# Binding a Mixed-Charge Patch on Ferrous Iron Transport Protein A

Some protein surfaces offer a binder one clear handle, such as a greasy pocket or a cluster of like charges. This one doesn't. The acids E29 and E32 sit near the bases K30 and R100, and the hydrophobic V101 and L102 lie alongside. A charged side chain that pairs with one neighbor can repel the next.

The target is ferrous iron transport protein A from a Candidatus Cloacimonadota bacterium, or possibly one domain of it. The binder is a nanobody, a single antibody domain that makes contact through three loops (CDR1, CDR2 and CDR3) and, here, part of its framework.

Target sequence: MHSNRNRNRNRSRRFGARLFFAPKPCPCEKGECVPLKDLQEDQSAVITRNGNLATLERGLNQGMKITMFRNETSEPNLIIAVGDARYVLDRRLAAVIMVRVL

Starting nanobody: DVQLVESGGGSVQAGGSLRLSCAASGRTSSIVRMAWFRQAPGKEREFVVAIVLKTGYTSYADSVKGRFTISVDNAKDTVYLQMNSLKPEDTAVYYCAAETEENVGEDGGRYWGLGTQVTVSS

Predicted complex (target, then binder):
Amino acid sequence: MHSNRNRNRNRSRRFGARLFFAPKPCPCEKGECVPLKDLQEDQSAVITRNGNLATLERGLNQGMKITMFRNETSEPNLIIAVGDARYVLDRRLAAVIMVRVL
Amino acid sequence: DVQLVESGGGSVQAGGSLRLSCAASGRTSSIVRMAWFRQAPGKEREFVVAIVLKTGYTSYADSVKGRFTISVDNAKDTVYLQMNSLKPEDTAVYYCAAETEENVGEDGGRYWGLGTQVTVSS
Repeated sequence: MHSNRNRNRNRSRRFGARLFFAPKPCPCEKGECVPLKDLQEDQSAVITRNGNLATLERGLNQGMKITMFRNETSEPNLIIAVGDARYVLDRRLAAVIMVRVL
Repeated sequence: DVQLVESGGGSVQAGGSLRLSCAASGRTSSIVRMAWFRQAPGKEREFVVAIVLKTGYTSYADSVKGRFTISVDNAKDTVYLQMNSLKPEDTAVYYCAAETEENVGEDGGRYWGLGTQVTVSS
């Protein structure tokens, strides 16, 4: 019996963007991640999903570690910290960016 | 490497309790977060609870809040899941998982145990 599981296809073909630019799956199991808007002040988290182009261009990519600086639920904006930088985000954008608390 | 071994699974009637344990070994000092997941037959694996080891912050799935409690030993290499008021829908294989500082946020960056079966009969 042949136990070689790799014998049918040898994937030697290189797709230029595939190895570097392929979308990563959300690294959360079902129910694990929460919206960024729900992160409490002084909590750190890692971004697990962000489809918003403007915030991606500012560096809020999957895998980025952040800390909630200000989150007053009555206010339309919140403030996160990424290293030394602070980012003001509309709460509606923070509702669709997903994080995992660290 | 980190190795995880679950124990404490079994069968219990609805309304009963079980206590699961997950013992970590290997490079345990690099672990930053430990969690429990479960998978029932024919369903995707789902989150149950996590604890952030440095801060003690815990998060629970809504379906288990108030019934399940996670805790950790003083050495921070064994976590426990106290499961009270068990329901038939809690029947699943329960998996322990750990994330390390180096791998947090990376796809495939967590270590998994082999799981322990929990069965809750009516």

Every structure and every outcome described here is a computer prediction; nothing was measured in a laboratory.

Binder residues are numbered straight along the chain, not by an antibody scheme. In the starting model, the framework already held one side of the patch: the binder's R45 paired with the target's E29, and the backbone of F47 hydrogen-bonded to that of K30. Each trial below made two swaps in the loops. A pair was carried forward only if it was predicted to beat the parent sequence, meaning the best design so far.

## CDR2 beside the hydrophobic edge

Trial 1 combined V52I and Y57W, both in CDR2. The pair was predicted to bind better and became the new parent sequence. I52 still packed against the target's L102, as V52 had, and W57 kept Y57's contacts with Q43 and V101. Both new side chains are larger and more hydrophobic, which probably suits this edge, although the pose also shifted.

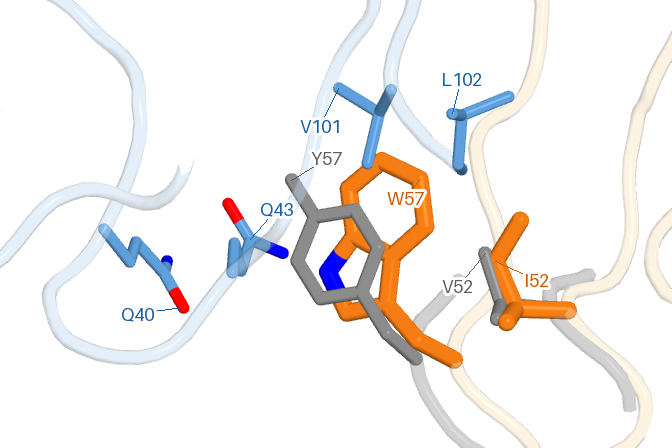
V52I and Y57W near the target's Q40, Q43, V101 and L102, with old side chains gray, new ones orange and the target blue. The close-ups each come from a single predicted structure, whose polar contacts are dashed; a bond that most other predictions lack is treated as absent in the text.

## The CDR3 tip and its neighbors

Trial 2 brought G105Y and E106D together in CDR3. Binding was predicted to be much worse, so the parent sequence stood. G105 had lightly touched the target's V46 and G63; Y105 packed against K65 instead, and the pose moved. Tyrosine may simply have been too bulky for glycine's place. Residue 106 had no steady contact before or after.

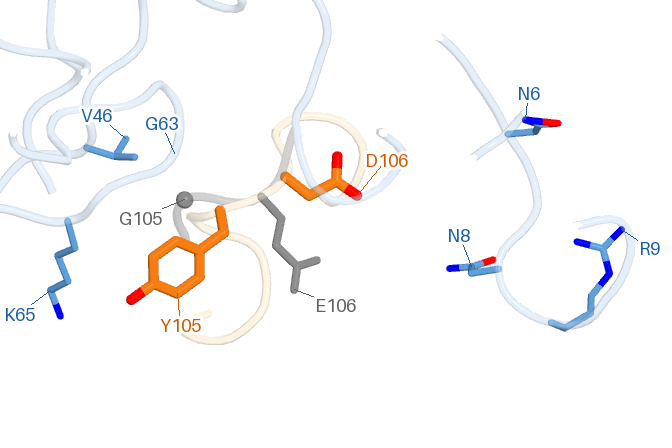
G105Y and E106D near the target's N6, N8, R9, V46, G63 and K65.

Trial 3 tested I52L in CDR2 with E106K in CDR3. Predicted affinity was much lower, and neither swap was kept. L52 still packed against the target's L102, while K106 gained only a slight touch on C26. These contacts do not explain so large a drop.

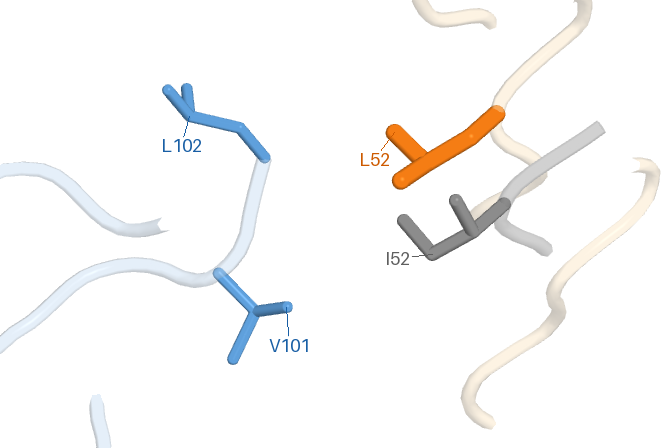
I52L beside the target's V101 and L102.

Trial 4 joined G105S to R110K, both in CDR3. The pair was predicted to weaken binding greatly and was dropped. K110 kept R110's salt bridge with the target's E32 and still sat near the like-charged R100. S105 touched V46 but no longer G63, and the pose shifted. Since the main charge pairing survived, the contacts leave the size of the loss unexplained.

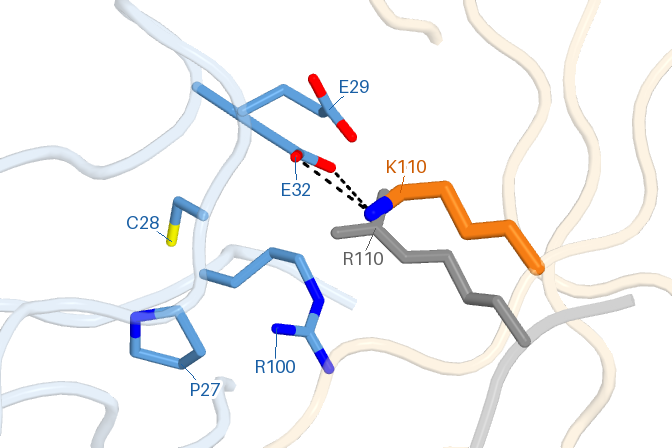
R110K near the target's P27, C28, E29, E32 and R100.

## The charged center

Trial 5 changed R33D in CDR1 and E99W in CDR3. It was predicted to bind much worse, and the parent sequence remained. R33 had formed a salt bridge with the target's E32, packed against R100 and hydrogen-bonded through its side chain to the backbone of V101. E99 had paired with R100 while sitting close to the like-charged E32. The variant could not be placed reliably, so its own contacts are unknown. An acid at 33 would probably repel E32.

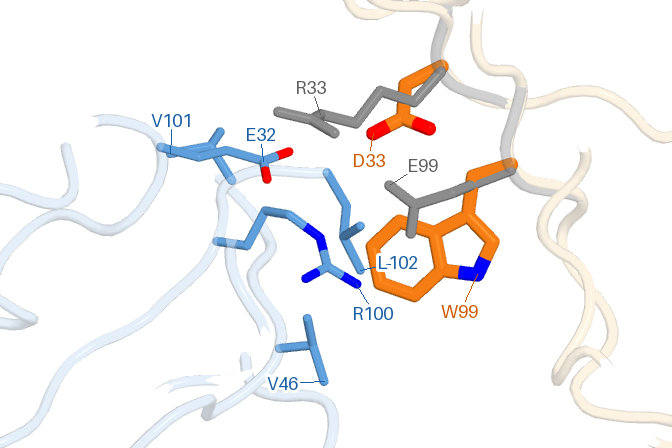
R33D and E99W, laid onto the earlier pose, near the target's E32, V46, R100, V101 and L102.

## Along the CDR3 loop

Trial 6 introduced G105V and D107A. The result was predicted to bind worse, though not drastically so, and the parent sequence was retained. V105 kept the light touches on the target's V46 and G63, but A107 lost D107's slight contacts with K24 and P27. Losing an acid near the basic K24 may have contributed.

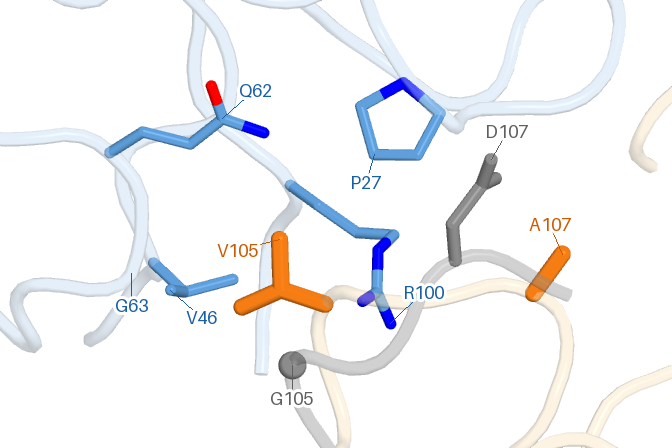
G105V and D107A near the target's P27, V46, Q62, G63 and R100.

Trial 7 put D107E next to G108V. Predicted affinity was essentially unchanged, so the swaps were not carried forward. E107 packed against the target's K24 and formed a salt bridge with it, and the binder's R110 newly packed against R100. Residue 108 had no steady contact either way. The added pairing may have been offset by bringing two arginines together.

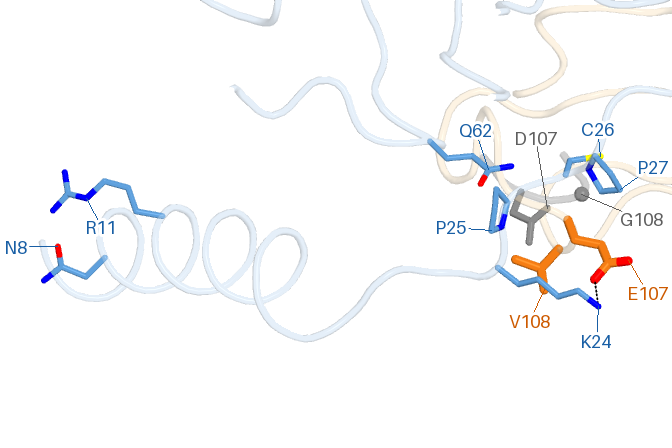
D107E and G108V near the target's N8, R11, K24, P25, C26, P27 and Q62.

Trial 8 coupled E106L with R110D. Binding was predicted to weaken sharply, leaving the parent sequence in place. No dependable pose emerged, so the new contacts cannot be read. R110 had paired with the target's E32, and an aspartate there would likely repel that glutamate instead.

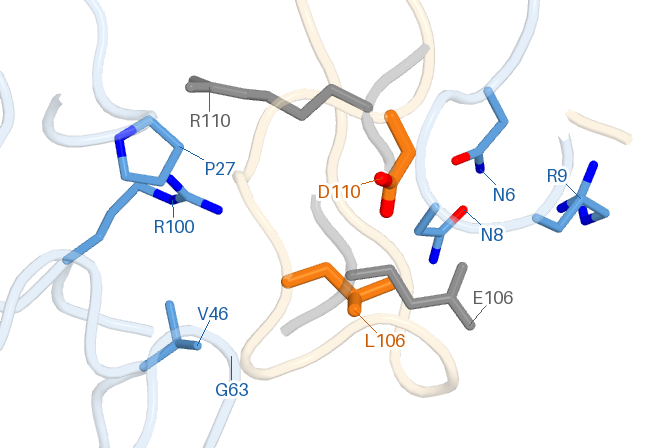
E106L and R110D, laid onto the earlier pose, near the target's N6, N8, R9, P27, V46, G63 and R100.

Trial 9 tried E99A together with D107Y. The double swap was predicted to bind much worse and was set aside. Y107 packed against the target's P27, T48 and Q62, but A99 lost the salt bridge with R100 and made no steady contact, and the pose shifted. Alanine has neither a charge nor much bulk to offer, which may explain part of the loss.

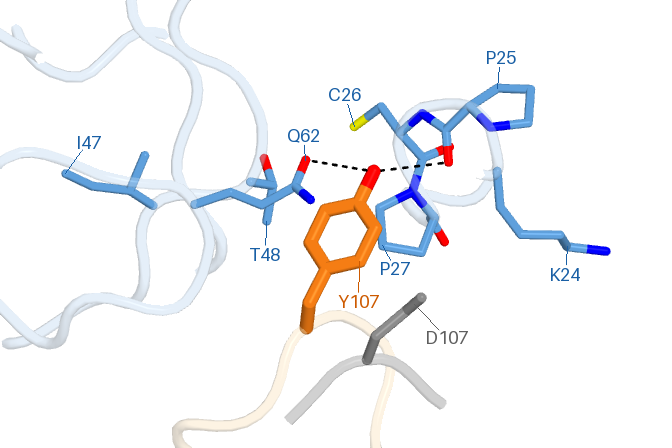
D107Y near the target's K24, P25, C26, P27, I47, T48 and Q62.

Trial 10 made E106R and D107Q. Predicted affinity fell a long way, and the parent sequence was unchanged. R106 found no steady partner, just as E106 had none. Q107 lost the light contacts with the target's K24 and P27, and the pose moved. Glutamine is polar but uncharged, so it probably suits K24 less well than an acid.

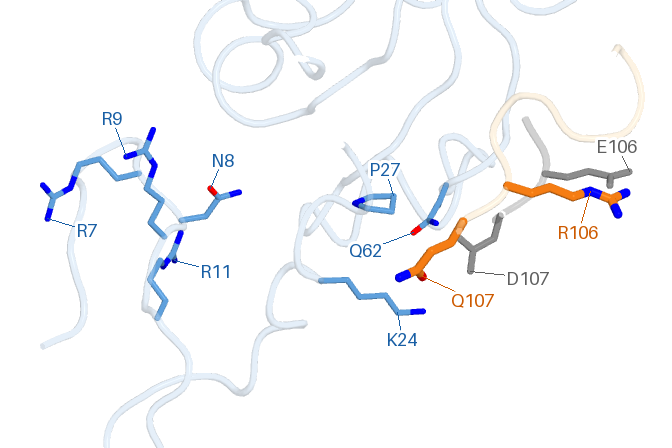
E106R and D107Q near the target's R7, N8, R9, R11, K24, P27 and Q62.

## CDR2 and CDR1 again

Trial 11 paired W57H in CDR2 with E106L in CDR3. It was predicted to bind worse, so neither swap advanced. H57 lost W57's packing against the target's Q43 and V101, and the binder's V104 lost its contact with L102. L106 did gain packing against Q62. Histidine is smaller and more polar than tryptophan, which probably makes it a poorer match for V101.

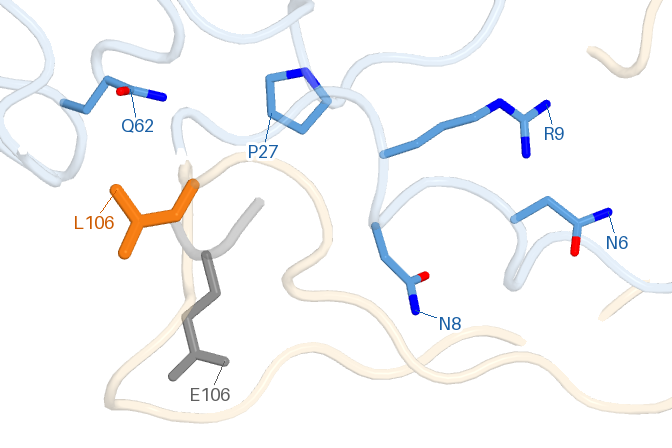
E106L near the target's N6, N8, R9, P27 and Q62.

Trial 12 set R33D in CDR1 alongside W57Q in CDR2. The prediction was much weaker binding, and the parent sequence held. This variant had no trustworthy pose to compare. What was at stake was R33's pairing with the target's E32 and W57's packing against Q43 and V101. As before, placing an acid near E32 is a likely problem.

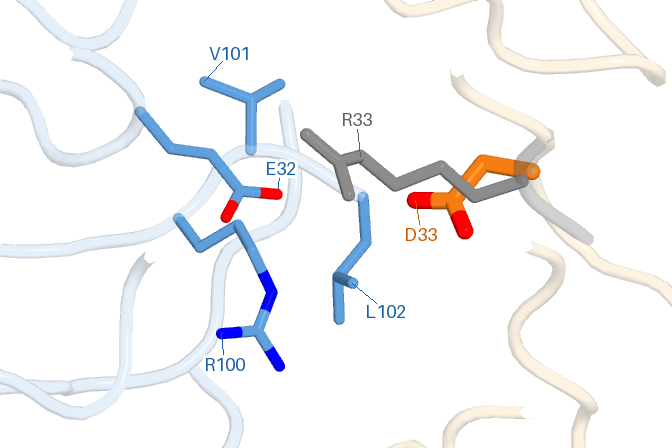
R33D, laid onto the earlier pose, near the target's E32, R100, V101 and L102.

## CDR3 against the charged center

Trial 13 replaced two CDR3 residues through G105L and R110F. It was predicted to bind much worse and was discarded. The model gave no reliable placement, so the new contacts stay unknown. Phenylalanine has no charge with which to replace R110's salt bridge to the target's E32, a plausible part of the loss.

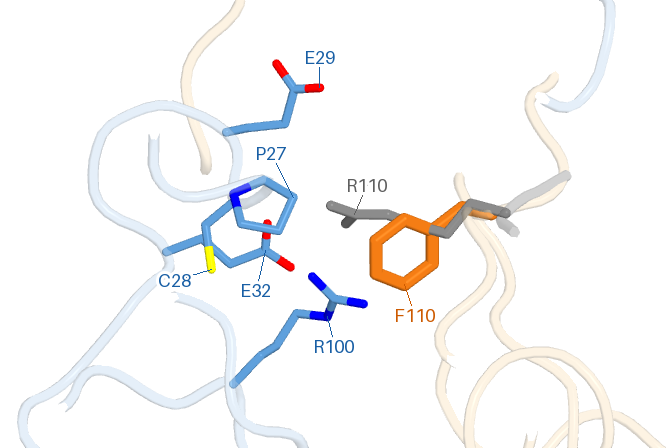
R110F, laid onto the earlier pose, near the target's P27, C28, E29, E32 and R100.

Trial 14 held E99L and E106D. This pair was predicted to strengthen binding and became the new parent sequence. L99 gave up E99's salt bridge with the target's R100, keeping only light touches on R100 and L102, but it also removed an acid from beside E32. Relief of that repulsion, with a hydrophobic side chain now near L102, may account for the gain. D106, like E106, had no steady contact, and its share is unknown.

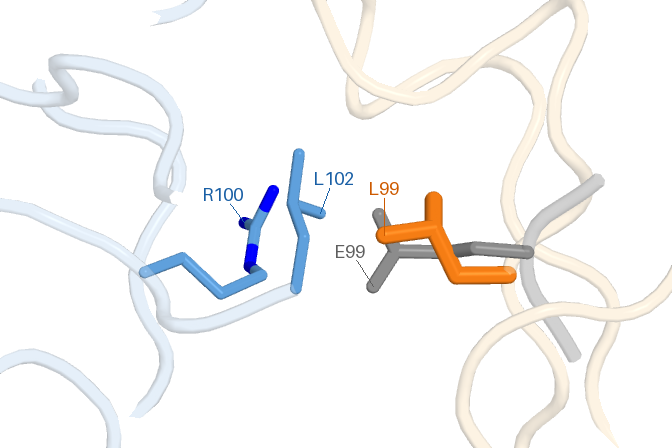
E99L beside the target's R100 and L102.

Trial 15 matched R33W in CDR1 with G105S in CDR3. Predicted affinity was far lower, so the parent sequence stayed. With no dependable pose, only the losses at risk can be named: R33's salt bridge with the target's E32, its packing against R100 and its hydrogen bond to V101's backbone. Tryptophan is large but lacks the positive charge that E32 favors.

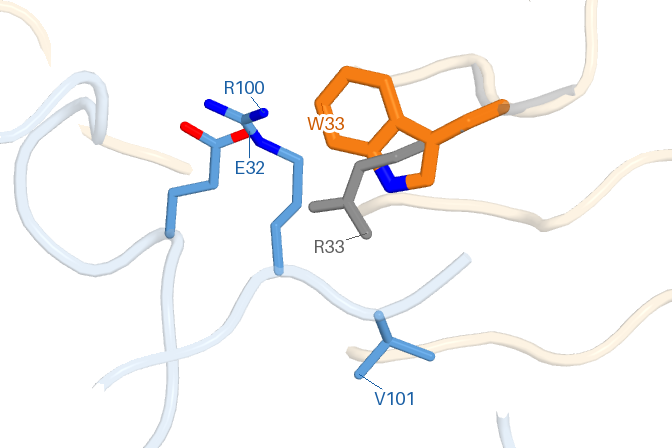
R33W, laid onto the earlier pose, near the target's E32, R100 and V101.

Trial 16 used G105Y and R110V. The combination was predicted to bind much worse and went no further. Its pose was too uncertain to interpret. Valine, being uncharged, could not replace R110's salt bridge with the target's E32, which is the likeliest visible cost.

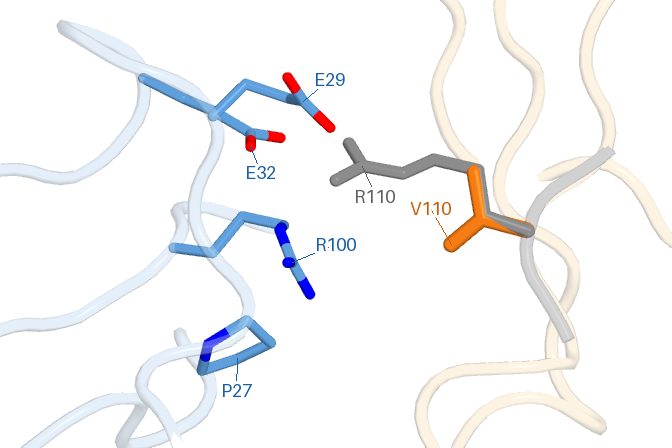
R110V, laid onto the earlier pose, near the target's P27, E29, E32 and R100.

## Where the loops meet the R100–L102 strand end

Trial 17 brought in I52K from CDR2 and L99D from CDR3. Binding was predicted to be much weaker, and the parent sequence was kept. I52 had packed against the target's V101 and L102, and L99 had lightly touched R100 and L102. The variant's placement was unreliable, but a charged lysine is probably a poor match for that hydrophobic pair.

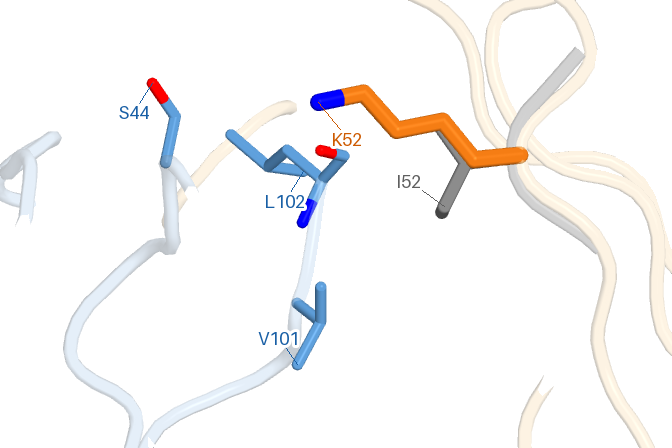
I52K, laid onto the earlier pose, near the target's S44, V101 and L102.

Trial 18 swapped R33K in CDR1 and L99F in CDR3. It was predicted to weaken binding severely, so both were dropped. K33 kept the hydrogen bond to the backbone of the target's V101 but lost the salt bridge with E32 and the packing against R100. F99 lost L99's light touches, though G105's backbone gained a hydrogen bond to R100. The missing E32 pairing probably mattered, even with the positive charge retained.

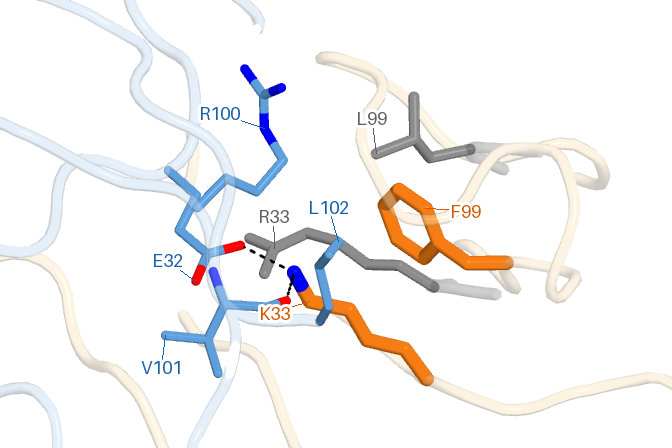
R33K and L99F near the target's E32, R100, V101 and L102.

Trial 19 combined I52N in CDR2 with D107N in CDR3. The pair was predicted to bind much worse, and the parent sequence stood. In that parent, D107 packed against the target's P27 and formed a salt bridge with R100, while I52 packed against V101 and L102. No confident placement was available for the variant. Asparagine's lack of charge at 107 would probably remove the pairing with R100.

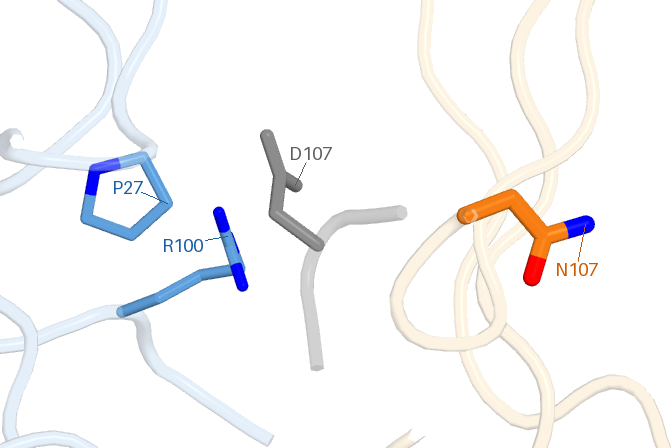
D107N, laid onto the earlier pose, near the target's P27 and R100.

The best design therefore came from trial 14. It carries V52I, Y57W, E99L and E106D, and is predicted to bind much better than the starting nanobody.

Final nanobody: DVQLVESGGGSVQAGGSLRLSCAASGRTSSIVRMAWFRQAPGKEREFVVAIILKTGWTSYADSVKGRFTISVDNAKDTVYLQMNSLKPEDTAVYYCAALTEENVGDDGGRYWGLGTQVTVSS

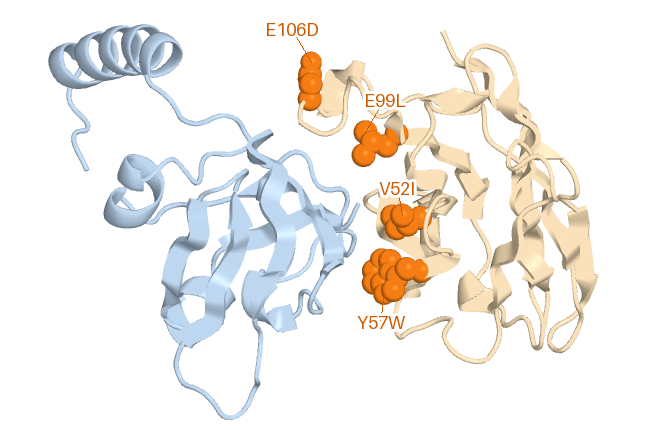
The whole final complex, with the target pale blue, the binder pale orange and the side chains that differ from the start as orange spheres.

## What this target wants from a binder

The predictions favor arginine at both 33 and 110, where each pairs with the target's E32. Aspartate, tryptophan and lysine at 33 all fared much worse, as did lysine, aspartate, phenylalanine and valine at 110. Each was tested with a second swap, so the blame is shared, and K110 failed even with its salt bridge intact.

Beside V101 and L102, they favor isoleucine at 52 and tryptophan at 57. Polar or charged replacements there did poorly, and so did leucine at 52, for reasons the contacts do not show.

Position 99 favored leucine. Alanine and tryptophan lost out against the original glutamate, and aspartate and phenylalanine against leucine, always in pairs. At 107, an acid looks best: glutamate, tested with G108V, held level, while neutral replacements came with losses.

Glycine at 105 is the cautious choice, since every pair that replaced it was predicted to do worse. Position 106 is less clear: aspartate appeared in both a losing pair and the winning one, so its own effect remains open. The framework contacts with E29, K30, G31 and E32 were never tested by a swap, but they persisted in the final model and are sensible to keep.

Above all, the predictions favor matching each charge to its nearest neighbors, keeping the hydrophobic edge covered, and not assuming that an extra contact means tighter binding.